# Tuning a minibinder against a fungal hydrophobin

The target is a hydrophobin from Basidiobolus meristosporus CBS 931.73, a member of a family of small fungal proteins known for assembling at water-repelling surfaces.

Target sequence: MRSFIAALSALLLATPLVQGGAITACINSNGVNCSERNCSVENCCNFQPDIKNNMASVRVNNRAGCHIFELSDCKGRAWAVEYTGKFVNLPAWLKNNNASLQCHGA

The site centers on a target strand running from A78 to V81, together with nearby H67 and the surrounding loops. A 73-residue minibinder is modelled against it.

Starting binder sequence: QEELSKEEKKALRKYKRKFKKALKEKGKILVKVEVGDGKWYVEYKDKDEKYGAEAVILDDEKATKALLEELKQ

Computed backbone of the complex, before any changes:
Amino acid sequence: MRSFIAALSALLLATPLVQGGAITACINSNGVNCSERNCSVENCCNFQPDIKNNMASVRVNNRAGCHIFELSDCKGRAWAVEYTGKFVNLPAWLKNNNASLQCHGA
Amino acid sequence: QEELSKEEKKALRKYKRKFKKALKEKGKILVKVEVGDGKWYVEYKDKDEKYGAEAVILDDEKATKALLEELKQ
Repeated sequence: MRSFIAALSALLLATPLVQGGAITACINSNGVNCSERNCSVENCCNFQPDIKNNMASVRVNNRAGCHIFELSDCKGRAWAVEYTGKFVNLPAWLKNNNASLQCHGA
Repeated sequence: QEELSKEEKKALRKYKRKFKKALKEKGKILVKVEVGDGKWYVEYKDKDEKYGAEAVILDDEKATKALLEELKQ
């Protein structure tokens, strides 16, 4: 007697859950005075008051990259920034002029 | 993932060429132009930029043409 076992495609290629930080946001240039900020993939995340319009450098931890926006609700001009693996300074037009974040799925 | 009409594809090709020319004259590189859900996305950078690019989301083709004219100045 032959038994048919359905092959389980048990590999769920779940989009990465953003755990522990899509970015490390820093108040000062050169990776100084930093904290991690979570943002679920493709959601728009407004910065809390301690970072809003007060971020000067960043490490993008999300492998697919992020957009960092001038205004809340992912509005205004944005910096389309790739996974950096290290702290980088924001461009002059965005330094201390940033209010929201959207990070992307691989 | 995006389904573009023939008109949208033609407009996209036209604006990619126009943006590339305008940006090159200012020492910048066009990274991409996309159209979807009635909106436009234009991304460009300075030649020496290492980590990212400037991006603008625009509500329609009229706004996109306005950005192009601004970049030519």

The binder's third strand lies alongside the target strand, with backbone hydrogen bonds from binder A53 to target A80 and from binder A55 to target A78. Binder E54 reaches target R77 and W93, while loop residue Y51 meets target E82, T84, K86 and V88. From the binder's second strand, Y41 contacts target H67 and E43 rests against target A80.

All structures and outcomes here are computed, with each substitution's effect inferred from how favorably a model judges the predicted interface. Each mutant is made from the incumbent, the best design so far, and compared with it. Substitutions are always in the binder.

## The paired strand and the loop leading into it

The first mutant is E49->V, in the loop before the third strand, where the glutamate only grazes target W79. It underperforms the starting design in silico by a wide margin. The model can no longer place the binder reliably, and so faint a contact does not explain so large a loss. One possibility is that a hydrophobic side chain branched close to the backbone suits this loop poorly.

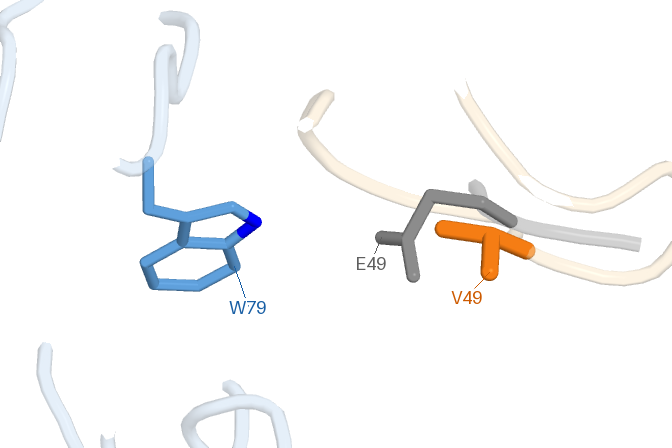
E49->V beside target W79, with the old side chain in gray, the new one in orange and target residues in blue. Dashes in these pictures mark polar contacts in a single prediction; the text follows the consensus of the predictions, so the two can differ.

A53->S adds a hydroxyl to the strand residue whose backbone pairs with target A80. The mutant runs about level with the incumbent in silico and is not kept. The backbone hydrogen bond persists and nothing is gained, which suggests that serine is small enough to fit but finds no use for its hydroxyl.

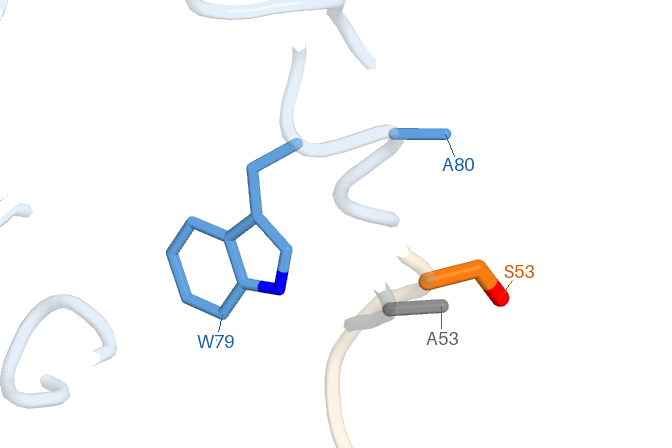
A53->S with target W79 and A80.

Two residues along, binder A55 pairs with the backbone of target A78. With A55->Q, the design heavily underperforms in silico. No dependable complex emerges. Side chains on paired strands lie close to their neighbors across the pair, so glutamine may need more room than this position offers.

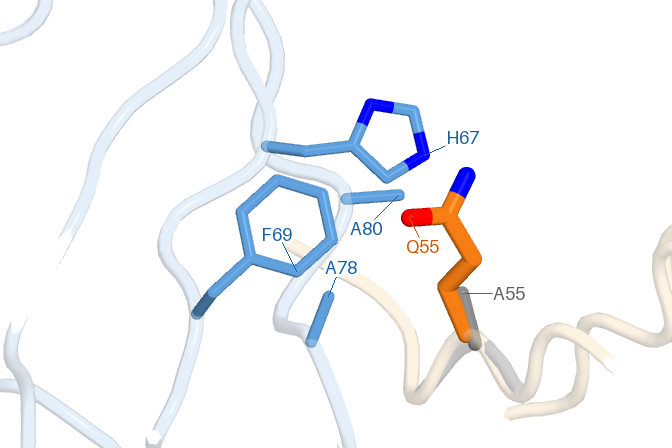
A55->Q overlaid on the incumbent's pose, with target H67, F69, A78 and A80.

G52->F puts an aromatic ring just before the strand, where the glycine lightly brushes target W79, A80 and V81. This mutant greatly underperforms in silico, and its placement on the target becomes uncertain. Glycine allows close approach and backbone angles that other residues resist, and phenylalanine could take away either advantage.

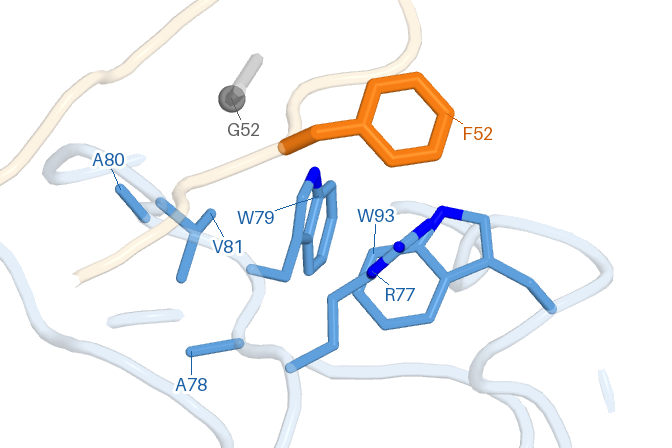
G52->F overlaid on the incumbent's pose, near target W79, A80, V81 and W93.

Binder E54 lies against target R77 and W93 and forms a salt bridge with the arginine. E54->Q removes its charge while keeping its shape. In silico the two designs are about even, so the incumbent stays. Glutamine keeps the packing without the salt bridge, and binder E49 picks up a hydrogen bond to target W79. The charge therefore seems dispensable, although the new bond may offset its loss.

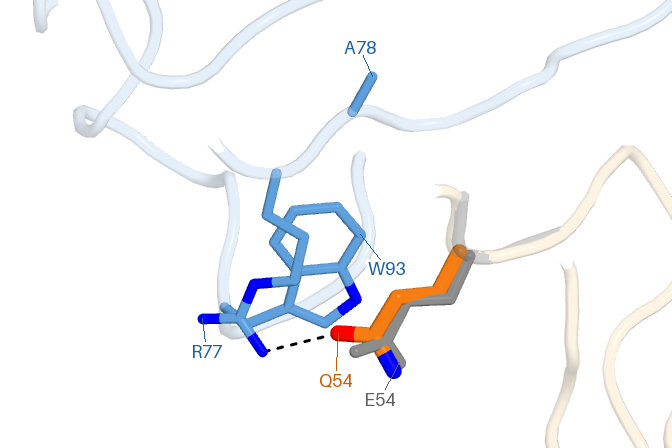
E54->Q with target R77, A78 and W93.

E49->D shortens the loop glutamate that skims target W79 by one carbon. The mutant plainly underperforms in silico. Aspartate makes much the same marginal contact, so the contacts offer no explanation. Taken with the valine result, this suggests that glutamate's length matters and that a negative charge alone is not enough.

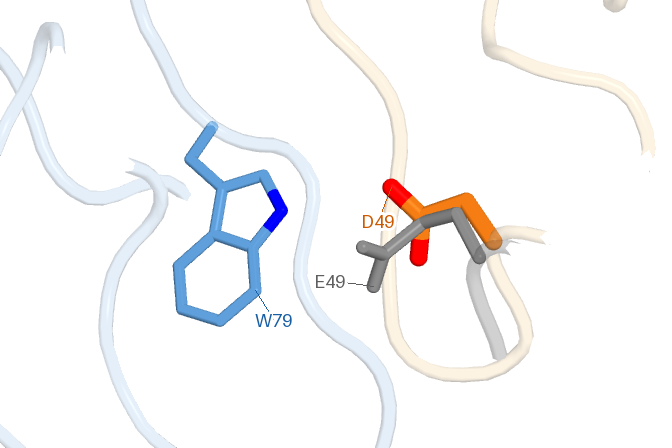
E49->D next to target W79.

A53->E places a longer, charged side chain on the residue paired with target A80. The result underperforms severely in silico, and the model finds no convincing arrangement for the two chains. Since serine is tolerated, the likely trouble is the added bulk, perhaps compounded by the cost of shielding a carboxylate from water.

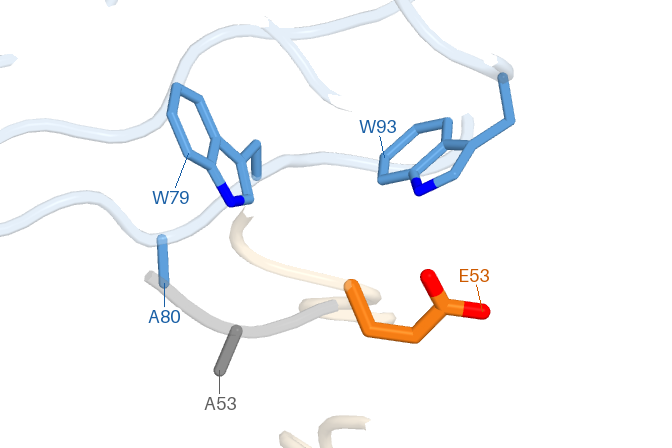
A53->E overlaid on the incumbent's pose, with target W79, A80 and W93.

A55->S changes the alanine paired with target A78. It neither outperforms nor underperforms appreciably in silico, and alanine is retained. Serine preserves the pairing and adds a hydrogen bond to the backbone of target A78. An extra bond need not be a net gain, because polar groups give up bonds to water in order to form it.

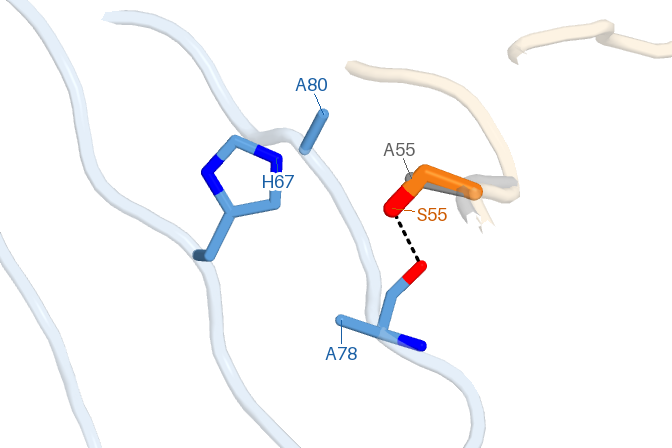
A55->S with target H67, A78 and A80.

## Along the third strand, from its far end to the loop

Further along the strand, binder I57 just reaches target F69. The mutant I57->F clearly outperforms the incumbent in silico and takes its place. Phenylalanine settles against both H67 and F69 of the target. Its broad, flat ring probably covers aromatic surface that isoleucine can only approach. F57 is carried forward.

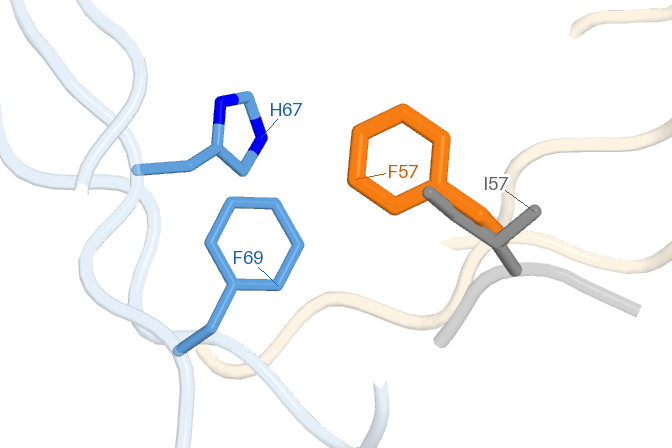
I57->F with target H67 and F69.

E54->F brings the same ring to the position that contacts target R77 and W93 and salt-bridges to the arginine. Here the mutant drastically underperforms in silico, with no trustworthy docking. Aromatic rings often stack well on arginine and tryptophan, but having such neighbors does not guarantee a fit. Because neutral glutamine is tolerated, rigid bulk or lost polarity is a likelier cause than lost charge.

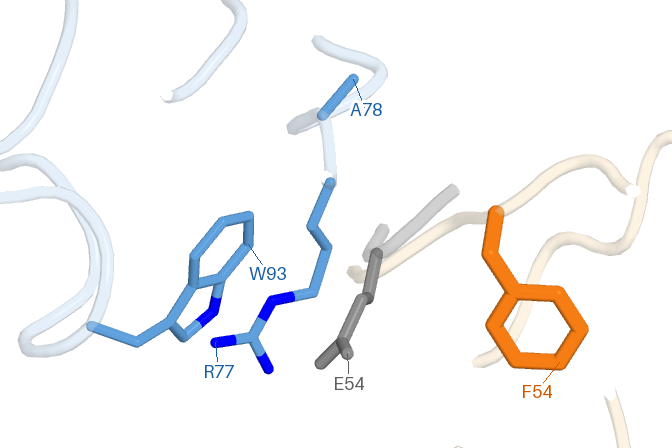
E54->F overlaid on the incumbent's pose, with target R77, A78 and W93.

G52->T gives a modest polar side chain to the glycine that skirts target W79, A80 and V81. In silico, it underperforms by a long way, again leaving the binding mode unresolved. Threonine and phenylalanine differ in size and chemistry yet fare alike, which points to a need for glycine's flexibility or its lack of a side chain.

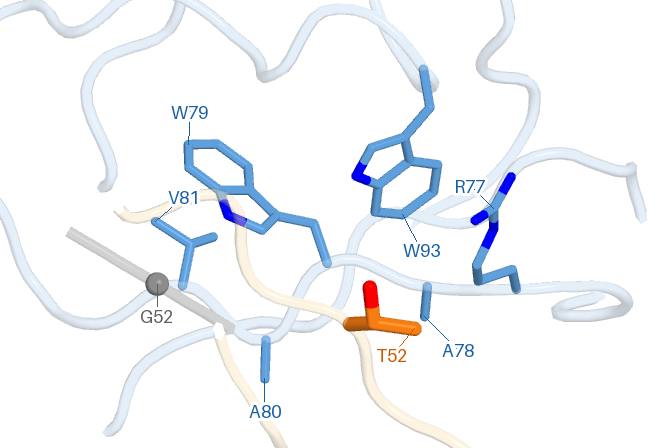
G52->T overlaid on the incumbent's pose, near target W79, A80, V81 and W93.

A53->W installs the largest side chain where the binder backbone bonds to target A80. This design sharply underperforms in silico. The backbone bond survives and the tryptophan lies against target A80 and E82, but binder E43 loses its contact with A80. The ring may simply displace a neighbor. Together with serine and glutamate, it marks position 53 as apparently limited by size.

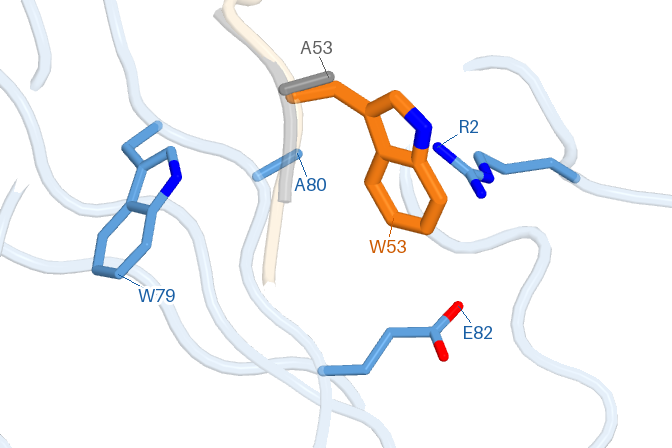
A53->W with the old binder overlaid on the new pose, near target R2, W79, A80 and E82.

In the incumbent, binder A55 both pairs with target A78 and nestles against it. A55->N underperforms this design in silico, and the gap is large. The model cannot settle on a complex. Asparagine is shorter than glutamine but fares similarly, so the available space seems to end at about the size of serine.

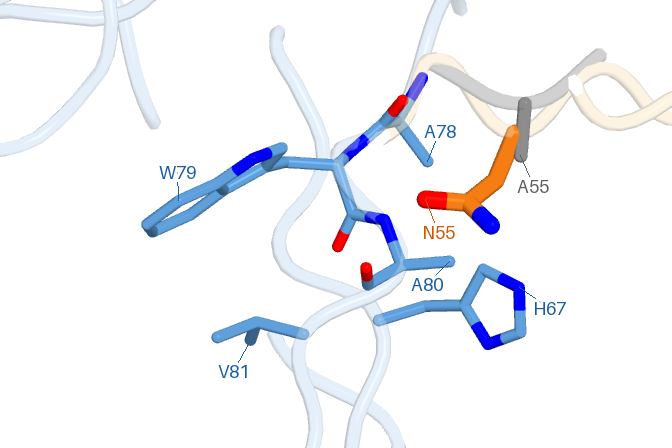
A55->N overlaid on the incumbent's pose, with target H67, A78, W79 and A80.

## The loop near target V88 and the strand near R77

Binder Y51 makes a backbone hydrogen bond with target E82, hydrogen-bonds to target K86, and leans on K86 and V88. Y51->D swaps its ring for a short acidic side chain. The mutant distinctly outperforms in silico and becomes the incumbent, now carrying Y51->D/I57->F.

Aspartate keeps only the contact with target V88, and the binder shifts. Binder E49 now rests against target W79, while binder E43 leaves target A80. These contacts do not readily explain the gain. Aspartate is common in turns and may let the loop seat the binder better, but no salt bridge to target K86 appears.

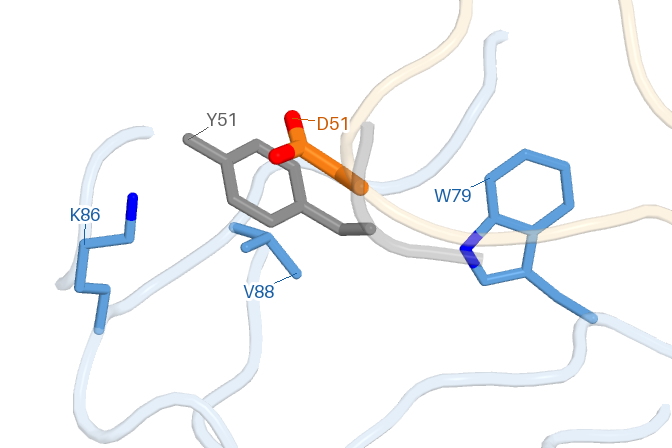
Y51->D with target W79, K86 and V88.

V56->H alters a third-strand residue that has no consistent contact with the target. It outperforms the incumbent in silico by a clear margin and is kept. Histidine lies against target R77, alongside binder E54. Side chains alternate between the faces of a strand, so positions 54 and 56 point the same way, and the imidazole plausibly offers the arginine a flat, polar surface that valine lacks.

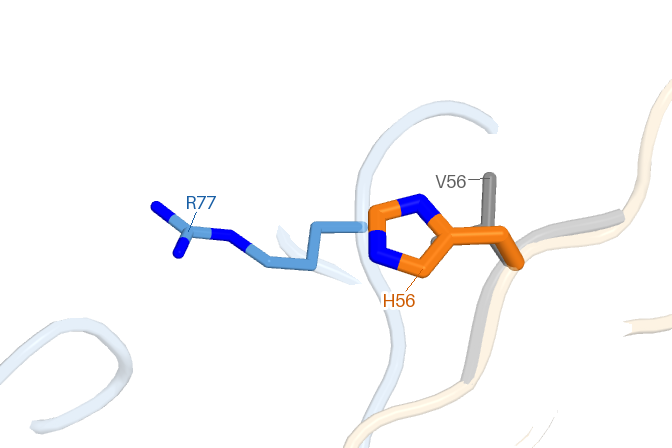
V56->H beside target R77, with the old binder overlaid on the new pose.

E49->K reverses the charge of the loop residue that now sits against target W79. The mutant underperforms in silico, a plain loss, and glutamate stays. Lysine makes no lasting target contact, and the binder moves, bringing its E43 against target A80 and its F57 against target A78. Those gains evidently do not compensate. With valine and aspartate also losing, the position seems to favor glutamate's combination of reach and charge.

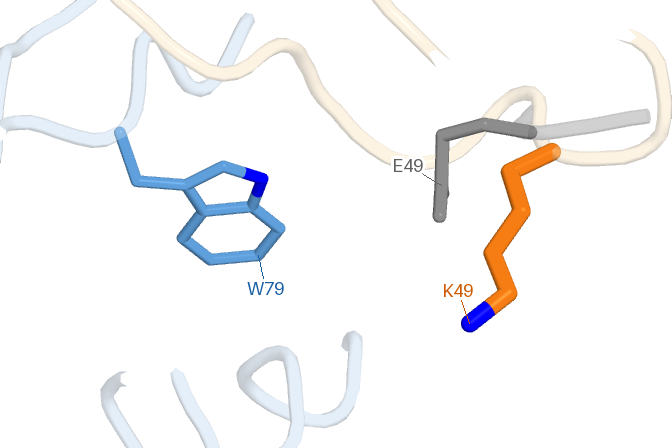
E49->K near target W79.

## The side facing the target's N-terminal helix

On the second strand, binder Y41 contacts target F4, I5 and H67 and hydrogen-bonds to the histidine. Y41->F removes only its hydroxyl. The design underperforms steeply in silico. Phenylalanine still touches H67, but the hydrogen bond and the contacts with F4 and I5 disappear as the binder shifts. The hydroxyl probably holds the ring where it can meet both parts of the target.

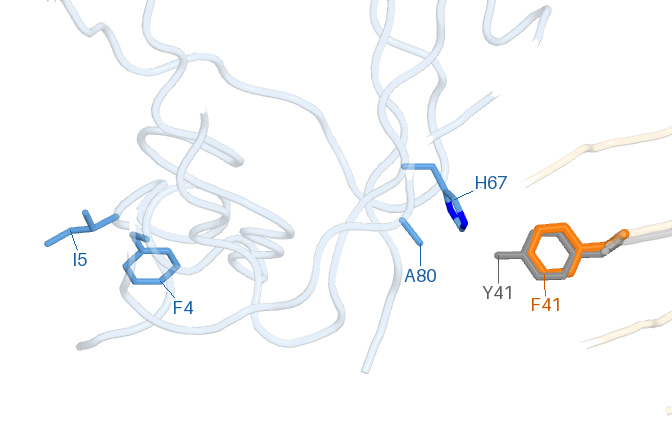
Y41->F with target F4, I5, H67 and A80.

E2->M changes a loop residue near the binder's N-terminus that makes glancing contact with target A6. The mutant roughly matches the incumbent in silico and is not adopted. Methionine finds no stable partner on the target, suggesting that this position contributes little to the interface.

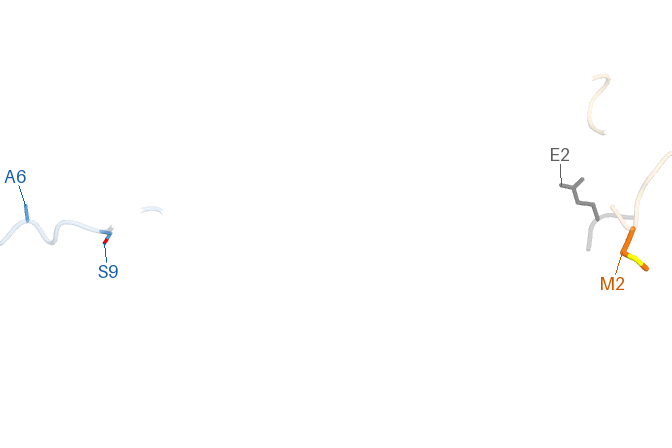
E2->M near target A6 and S9.

## The resulting complex

The best design carries Y51->D/V56->H/I57->F. It far outperforms the starting design in silico, and its interface is predicted with confidence, though whether it really binds is unknown.

Final binder sequence: QEELSKEEKKALRKYKRKFKKALKEKGKILVKVEVGDGKWYVEYKDKDEKDGAEAHFLDDEKATKALLEELKQ

In this complex the binder's first strand also engages the target's N-terminus. Binder K32 hydrogen-bonds to the backbone of target R2, and binder E34 to target S3 and the backbone of F4 and I5. No mutant tests these binder residues, so their importance is uncertain.

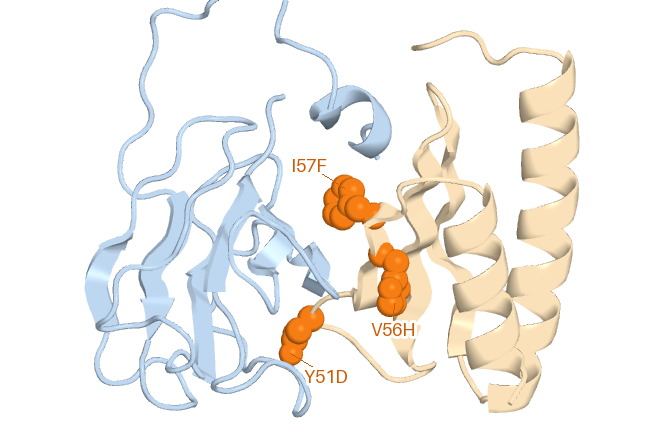
The whole final complex, with the target in pale blue, the binder in pale orange and the side chains that differ from the start as orange spheres.

## What the target asks of a binder

The predictions favor a binder that pairs a strand with target A78 and A80 and keeps small side chains at binder positions 53 and 55. Alanine or serine suits either, while every larger residue tried is strongly disfavored. The preceding loop does best with glycine at 52, glutamate at 49 against target W79, and aspartate in place of tyrosine at 51.

Rings are favored at particular binder positions: phenylalanine at 57 against target H67 and F69, histidine at 56 against target R77, and tyrosine at 41, whose hydroxyl bonds to target H67. Position 54, beside target R77 and W93, prefers a flexible polar side chain, either glutamate or glutamine.

For predicted binding, the changes to avoid are crowding the strand pair, replacing the loop's glycine or glutamate, putting phenylalanine at 54 and removing the hydroxyl at 41. The modelled gains come from the flanks of the pairing, with its compact center left intact.